# Substitutions in a minibinder for a YlmC/YmxH family sporulation protein

Target, a YlmC/YmxH family sporulation protein from Mycoplasmatota: MLLSELADKDVINEKDGSKIGKITDVEIDTNTGNITSIKVQAGMKIMQLVTRKDATRIPWQNIIKIGNDVIIVDYSYHGKTLKQSSN

Starting minibinder: PSIITINLEKLNNRELRSYLRIIAKAIGGPLARKLLAAAEAEEDEEGEEKMEEAFVELFLSQKS

Folding the sequences together gives this model.
């Protein structure tokens, strides 16, 4: 699998079937070598006006499945909620 | 513990090479050997592809 294919997968919230976005960043703990979370941004491309405050951090343990076309996650809203109708 | 962030949209090959070495030391084993081999690859298109492949394998290995 190419890095570009991984980065192009849609990240889908299992709880409501909504599309959160696509992976932009991967966070890694260098002491363990473990991935701790991914950052996901909705809809916007990096070559347009994009801020990092738009990104949703999804803990690695909340990733359920990495499929051919989609990444399935279990994301819970914590006071700072993604709107359910947004793509 | 030191948390690094790898930006998939602006991937810097020299930076990725450095990170792969650090991660390999932390995890050890057969995957570490693959990461180190990729980090030692030439600084050309083939070497870049090897580093990207190694990173994707690291990413996928953590869901098995």
């Amino acid at each position: 699998m190419l890095l570009s294919e991984l980065a192009d997968k849609d990240v889908i919230n299992e709880k409501d079937g909504s599309k959160i976005g696509k992976i932009t960043d991967v966070e890694i703990d260098t002491n363990t070598g473990n991935i701790t979370s991914i950052k996901v941004q909705a809809g916007m491309k990096i070559m347009q006006l994009v801020t990092r405050k738009d990104a949703t951090r999804i803990p690695w343990q909340n990733i359920i499945k990495i499929g051919n076309d989609v990444i399935i996650v279990d994301y819970s809203y914590h006071g700072k909620t993604l709107k359910q109708s947004s793509n | 513990p030191s948390i690094i962030t790898i930006n998939l949209e602006k991937l810097n090959n020299r930076e990725l090479r450095s990170y792969l070495r650090i991660i390999a030391k932390a995890i050890g084993g057969p995957l570490a050997r693959k990461l180190l081999a990729a980090a030692e690859a030439e600084e050309d298109e083939e070497g870049e592809e090897k580093m990207e492949e190694a990173f994707v394998e690291l990413f996928l290995s953590q869901k098995s």

Nothing here was measured: all structures and effects on binding were computed.

## I3T

Binder I3, in the first strand, lay against target I28 and D29. With threonine in its place, predicted binding was essentially unchanged. T3 only grazed the target from E27 to T30, suggesting that the isoleucine's packing contributed little. The starting design remained the parent sequence, the best so far and the basis for the next mutant.

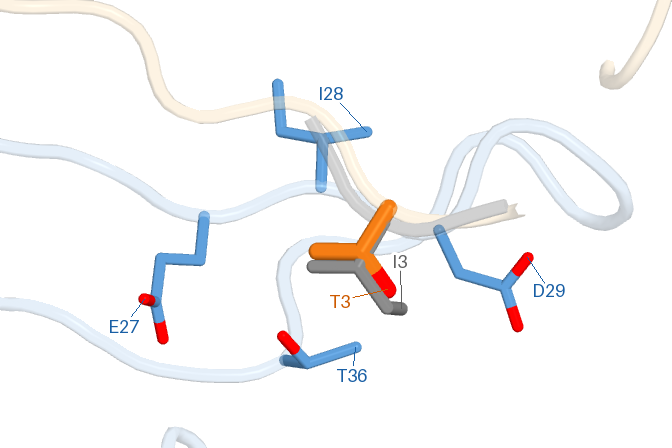
I3T near target E27, I28, D29 and T36, with the old side chain in gray, the new one in orange and target residues in blue. Each close-up shows one of several predicted models, with close polar atoms joined by dashes; a bond that most other predictions lack is treated as absent in the text.

## I6L

In the same strand, binder I6 formed a backbone hydrogen bond with target V26. Its replacement by leucine was computed to be neutral and was not kept. L6 preserved the bond and added contact with target I28, while binder E9 lost touch with target T24. Leucine has the same size and nonpolar character as isoleucine, which probably made the exchange easy.

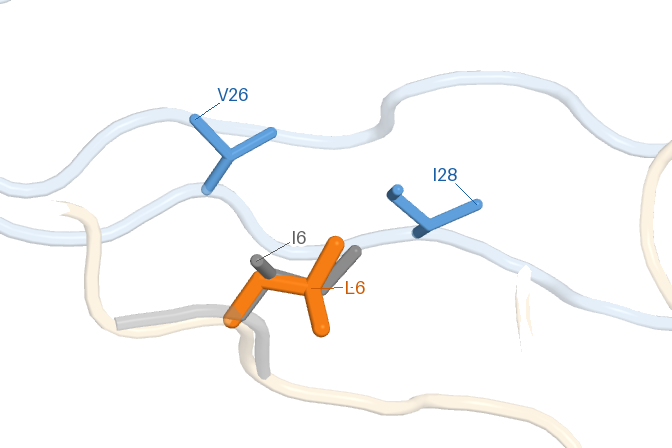
I6L beside target V26 and I28.

## S2T

Binder S2, in the N-terminal loop, was hydrogen-bonded to target T30 through its backbone. Computed binding stayed about level with threonine, and the parent sequence was retained. The bonding to T30 persisted, as expected for main-chain interactions, although binder L60 lost its contact with target I66.

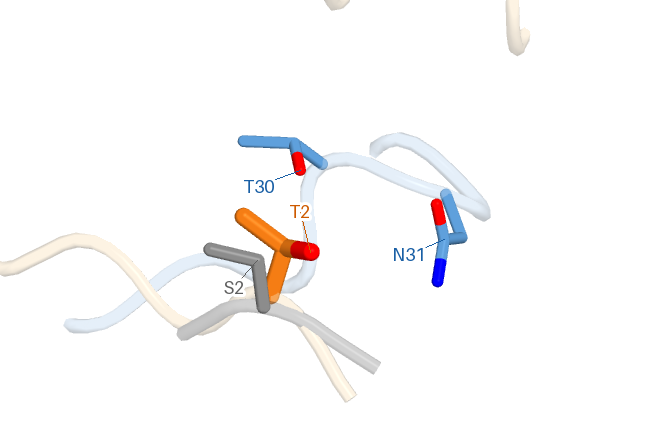
S2T with target T30 and N31.

## L58F

Binder L58, in the third helix, made only marginal contact with target I28 and G33. The modelled interface improved when it became phenylalanine. F58 rested against target I28, G33 and I35, so the larger ring probably filled nonpolar space that leucine could hardly reach. The gain came even though binder A26 lost contact with target T32 and binder Q62 lost its hydrogen bond to the target G33 backbone. This mutant became the parent sequence.

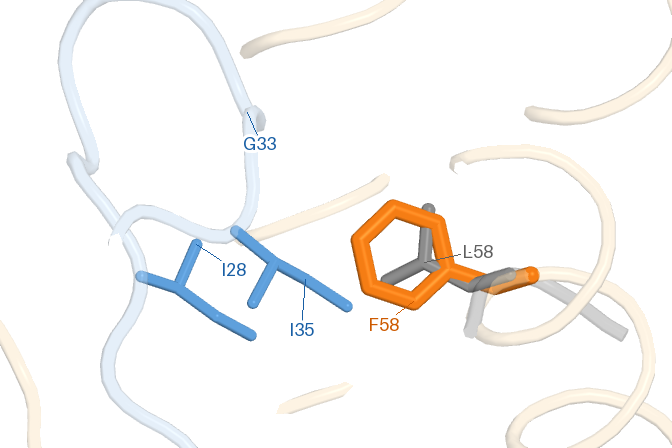
L58F next to target I28, G33 and I35.

## I6V

This substitution shortened binder I6, the backbone partner of target V26, by one carbon. No appreciable change in affinity was predicted, and isoleucine stayed. V6 kept the hydrogen bonding, and as a branched, nonpolar residue well suited to strands, it presumably supported the same local structure.

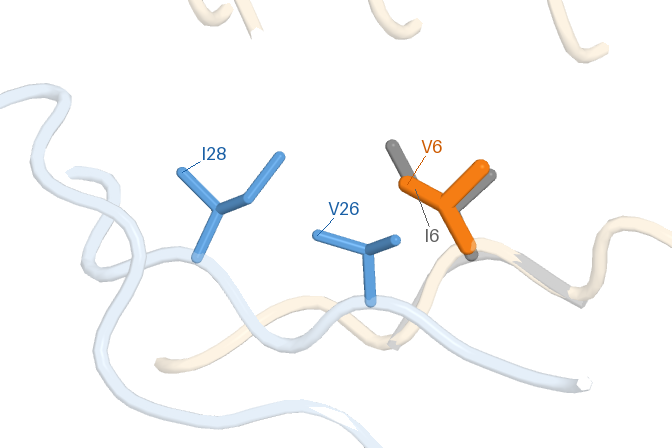
I6V alongside target V26 and I28.

## N7A

Binder N7, at the end of the first strand, formed a hydrogen bond with target D25. Alanine here was computed to be strongly unfavorable. A7 had no persistent contact with the target, the binder shifted position, and binder L8 no longer packed against target T24. An asparagine amide can donate a hydrogen bond to a carboxylate, whereas a methyl group cannot, so N7 may have fixed this end of the strand in place. The substitution was discarded.

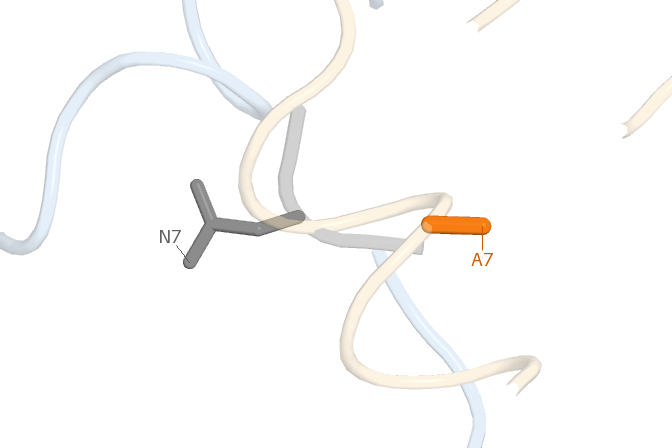
N7A, with the earlier binder superimposed on the new pose and no target residue near enough to be drawn.

## I3T in the F58 background

Binder I3, still lying against target I28 and D29, was changed to threonine in the parent sequence carrying F58. The mutant was expected to bind about as well as its parent and was not adopted. T3 merely brushed target I28 and T30, further evidence that close packing at this position was dispensable.

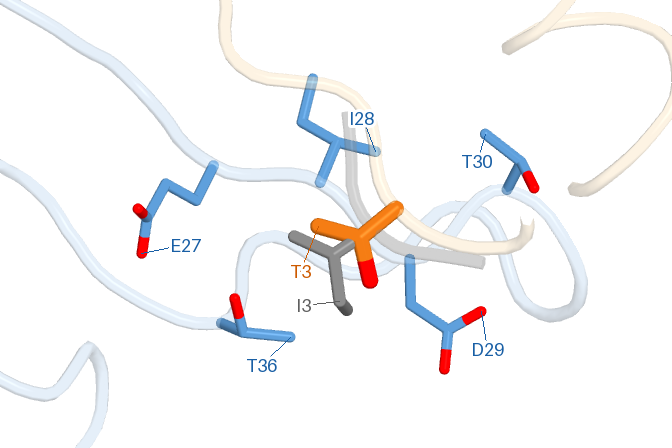
I3T with target E27, I28, D29, T30 and T36.

## K63F

Near the binder's C-terminus, K63 formed a hydrogen bond with the backbone of target I63 and leaned on target I66. Phenylalanine left predicted binding about where it was. The ring spread across target I63, I64, K65 and I66, but the hydrogen bond disappeared, as did the contact between binder F59 and target I66. Gains and losses may have cancelled, and lysine was retained.

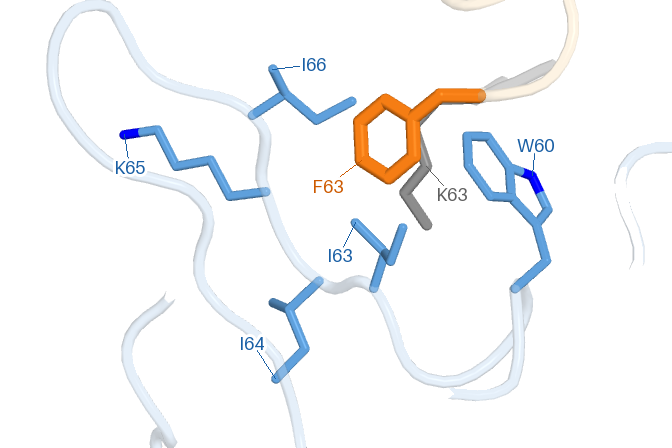
K63F among target W60, I63, I64, K65 and I66.

## I6A

Binder I6, paired through its backbone with target V26, was cut back to alanine. Computed binding went down sharply, and the mutant was dropped. No reliable bound arrangement emerged, so its contacts could not be assessed. Since leucine and valine had both been tolerated, the position seemed to need some nonpolar bulk, perhaps to hold the strand against the binder's core. Alanine also favors helices over strands.

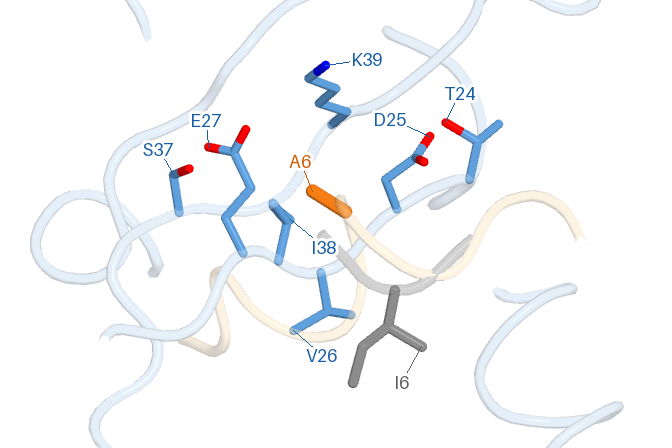
I6A superimposed on the parent's pose, near target T24 to E27 and S37 to K39.

## Q62D

Binder Q62, at the end of the third helix, packed against target N34, I35 and W60. Its side chain formed a hydrogen bond with the I35 backbone, and its own backbone formed one with W60. With aspartate, the modelled interface deteriorated markedly. Only a faint contact with target W60 survived. Aspartate is shorter, charged and unable to donate a side-chain hydrogen bond, all plausible handicaps against this largely nonpolar patch. The parent sequence kept Q62.

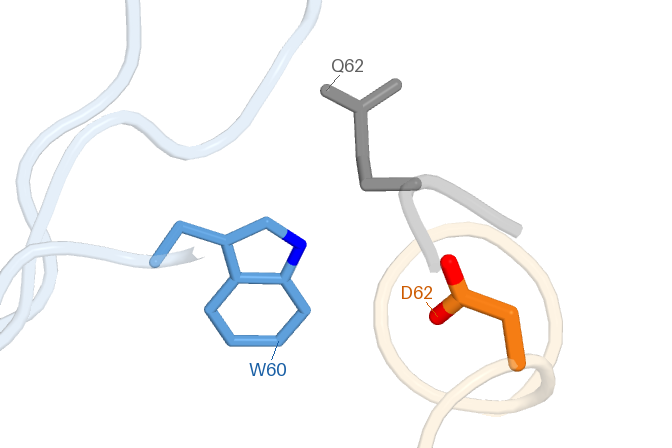
Q62D near target W60, with the earlier binder superimposed on the new pose.

## I27G

Binder I27, in the first helix, covered target G33. The change to glycine was expected to reduce affinity and was not carried forward. G27 scarcely reached target T32, and a regained contact between T32 and binder A26 did not make up the loss. Target G33 has no side chain, so close packing there probably depended on bulk supplied by the binder. Glycine may also have loosened the helix.

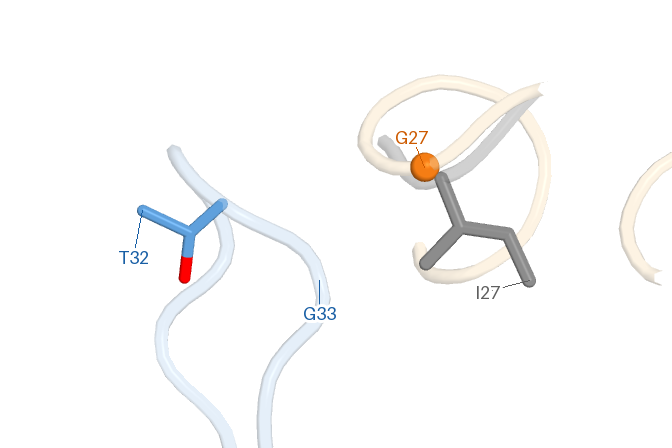
I27G opposite target T32 and G33.

## S2Y

Tyrosine replaced binder S2, whose backbone was bonded to target T30. The computed effect was negligible, and serine remained. Y2 made the same hydrogen bonds and its ring found no additional contact, consistent with a position that recognized the target through the main chain.

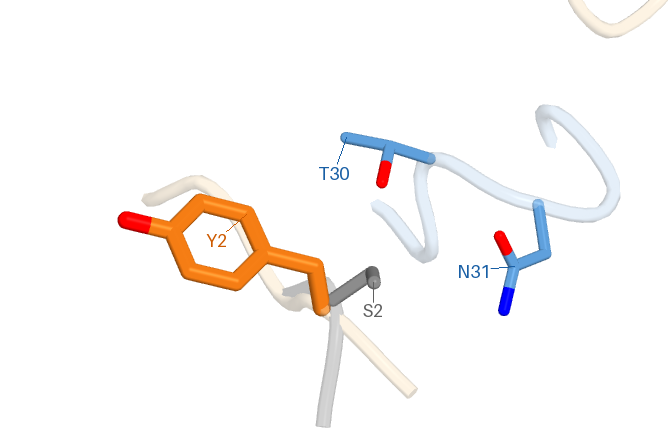
S2Y beside target T30 and N31.

## Q62F

Binder Q62, which both packed on target N34, I35 and W60 and formed hydrogen bonds with the latter two, was changed to phenylalanine. Predicted binding was reduced, though less than with aspartate. F62 kept the packing but lost the hydrogen bonds. Taken together, the mutants suggested that covering this patch mattered and that glutamine's polar interactions added to the benefit. Glutamine was again retained.

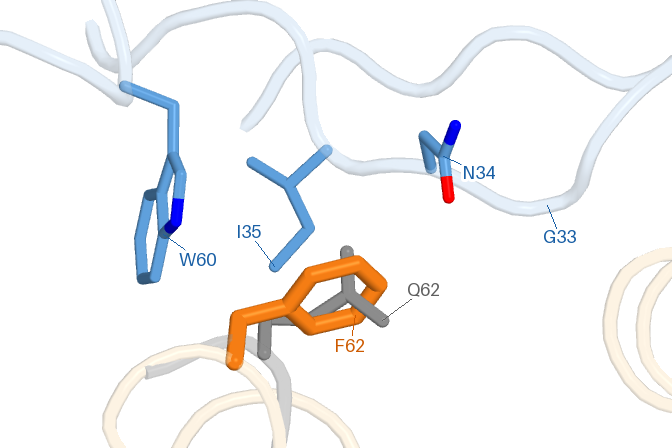
Q62F with target G33, N34, I35 and W60.

## P1S

Binder P1, the N-terminal residue, had no lasting contact with the target. Serine at this position was computed to be favorable. S1 settled against target N31, in the loop that also contains T30. A small, flexible, polar residue may have suited this polar loop better than proline's rigid ring, although the modest new contact was not a full explanation. The mutant, carrying S1 and F58, became the parent sequence.

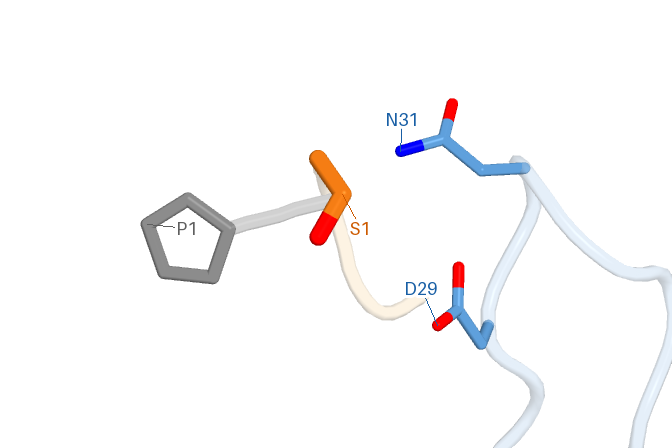
P1S near target D29 and N31, with the earlier binder superimposed on the new pose.

## F59H

Binder F59, in the third helix, sat in a hydrophobic pocket formed by target L6, V26, I35, I38, W60 and I66. Histidine was expected to reduce affinity severely. H59 touched only target N34, I35 and W60, and the neighboring packing was rearranged. Binder I27, F55 and F58 lost contact with target G33, V26 and I28, respectively, while binder I6 gained target V26 and I28, and binder I23 gained target G33. The smaller, polar imidazole was probably costly to bury among hydrocarbon side chains. F59 was kept.

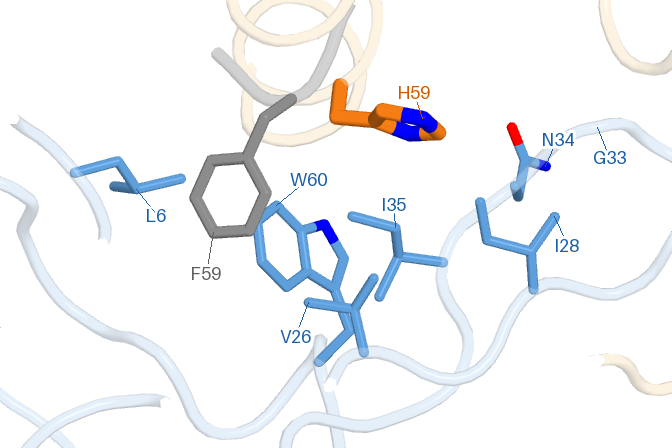
F59H amid target L6, V26, I28, G33, N34, I35 and W60.

## L60S

The adjacent binder residue, L60, packed against target M1 and I66. On its replacement by serine, computed binding went down. S60 retained just a slight contact with target M1, and binder L8, F55 and F59 lost contact with target L3, V26 and I38, respectively. Leucine likely helped seat the helix on this nonpolar surface in a way that a short, polar side chain could not. The parent sequence was left as it was.

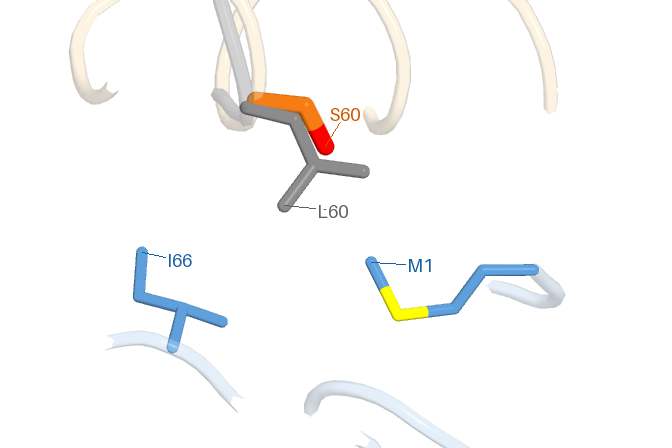
L60S facing target M1 and I66.

## S2T in the S1 and F58 background

Binder S2, still bonded to target T30 but now preceded by serine, was changed to threonine. The modelled interface neither improved nor deteriorated appreciably, so the substitution was not adopted. The backbone bonding held, again suggesting that the side chain mattered little. Elsewhere, binder L8 lost contact with target L3.

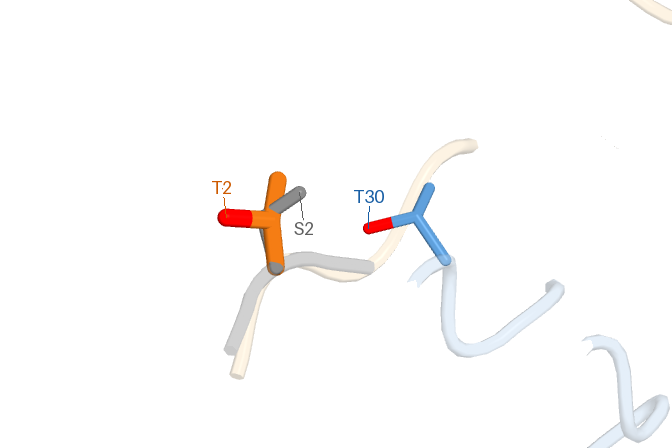
S2T next to target T30.

## T5M

Binder T5, in the first strand, lay against target D25 and E27. Methionine was computed to be roughly neutral and was not kept. M5 preserved those contacts and extended to target K39, while binder I3 and I6 gained contact with target E27 and I28, respectively. Laying a nonpolar chain across charged residues probably offered little benefit, even with a wider area of contact.

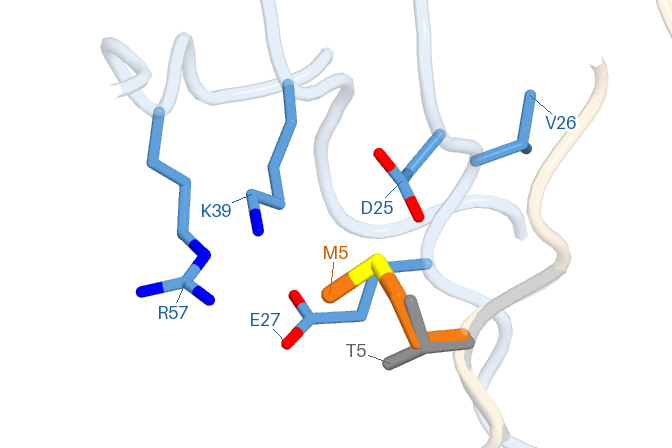
T5M with target D25, V26, E27, K39 and R57.

## The final design

The best design overall carried P1S+L58F. Its predicted binding was greatly improved over the starting design, and its interface was modelled with confidence.

Final sequence: SSIITINLEKLNNRELRSYLRIIAKAIGGPLARKLLAAAEAEEDEEGEEKMEEAFVEFFLSQKS

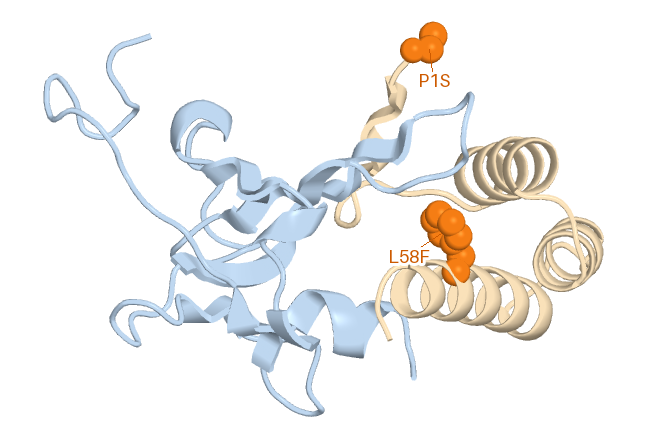
The final complex, with the target in pale blue, the binder in pale orange and the side chains that differ from the start as orange spheres.

## What the predictions favored

The predictions favored a binder that paired a strand with the target's edge, using the backbones of binder S2, I4, I6 and L8 to bond with target T30, I28, V26 and T24. Position 6 needed nonpolar bulk, with isoleucine, leucine or valine all serving, and position 7 did better with asparagine hydrogen-bonded to target D25. Positions 2, 3 and 5 tolerated the substitutions tried, while serine was preferred to proline at position 1, beside target N31.

The other main element was the third helix, which presented large nonpolar side chains. Binder F59 filled the pocket lined by target L6, V26, I35, I38, W60 and I66, flanked by binder F58 on target I28, G33 and I35 and binder L60 on target M1 and I66. Binder Q62 combined packing with hydrogen bonds to target I35 and W60, and binder I27 supplied bulk over target G33 from the first helix.

The changes to avoid, according to the predictions, were stripping down the side chains at binder positions 6, 7 and 27, putting smaller polar residues at 59 or 60, and replacing Q62 with an acidic or aromatic residue. Wider contact at positions 5 and 63 brought no computed gain, whereas extra bulk was rewarded at position 58, where it met a nonpolar patch that had been poorly covered.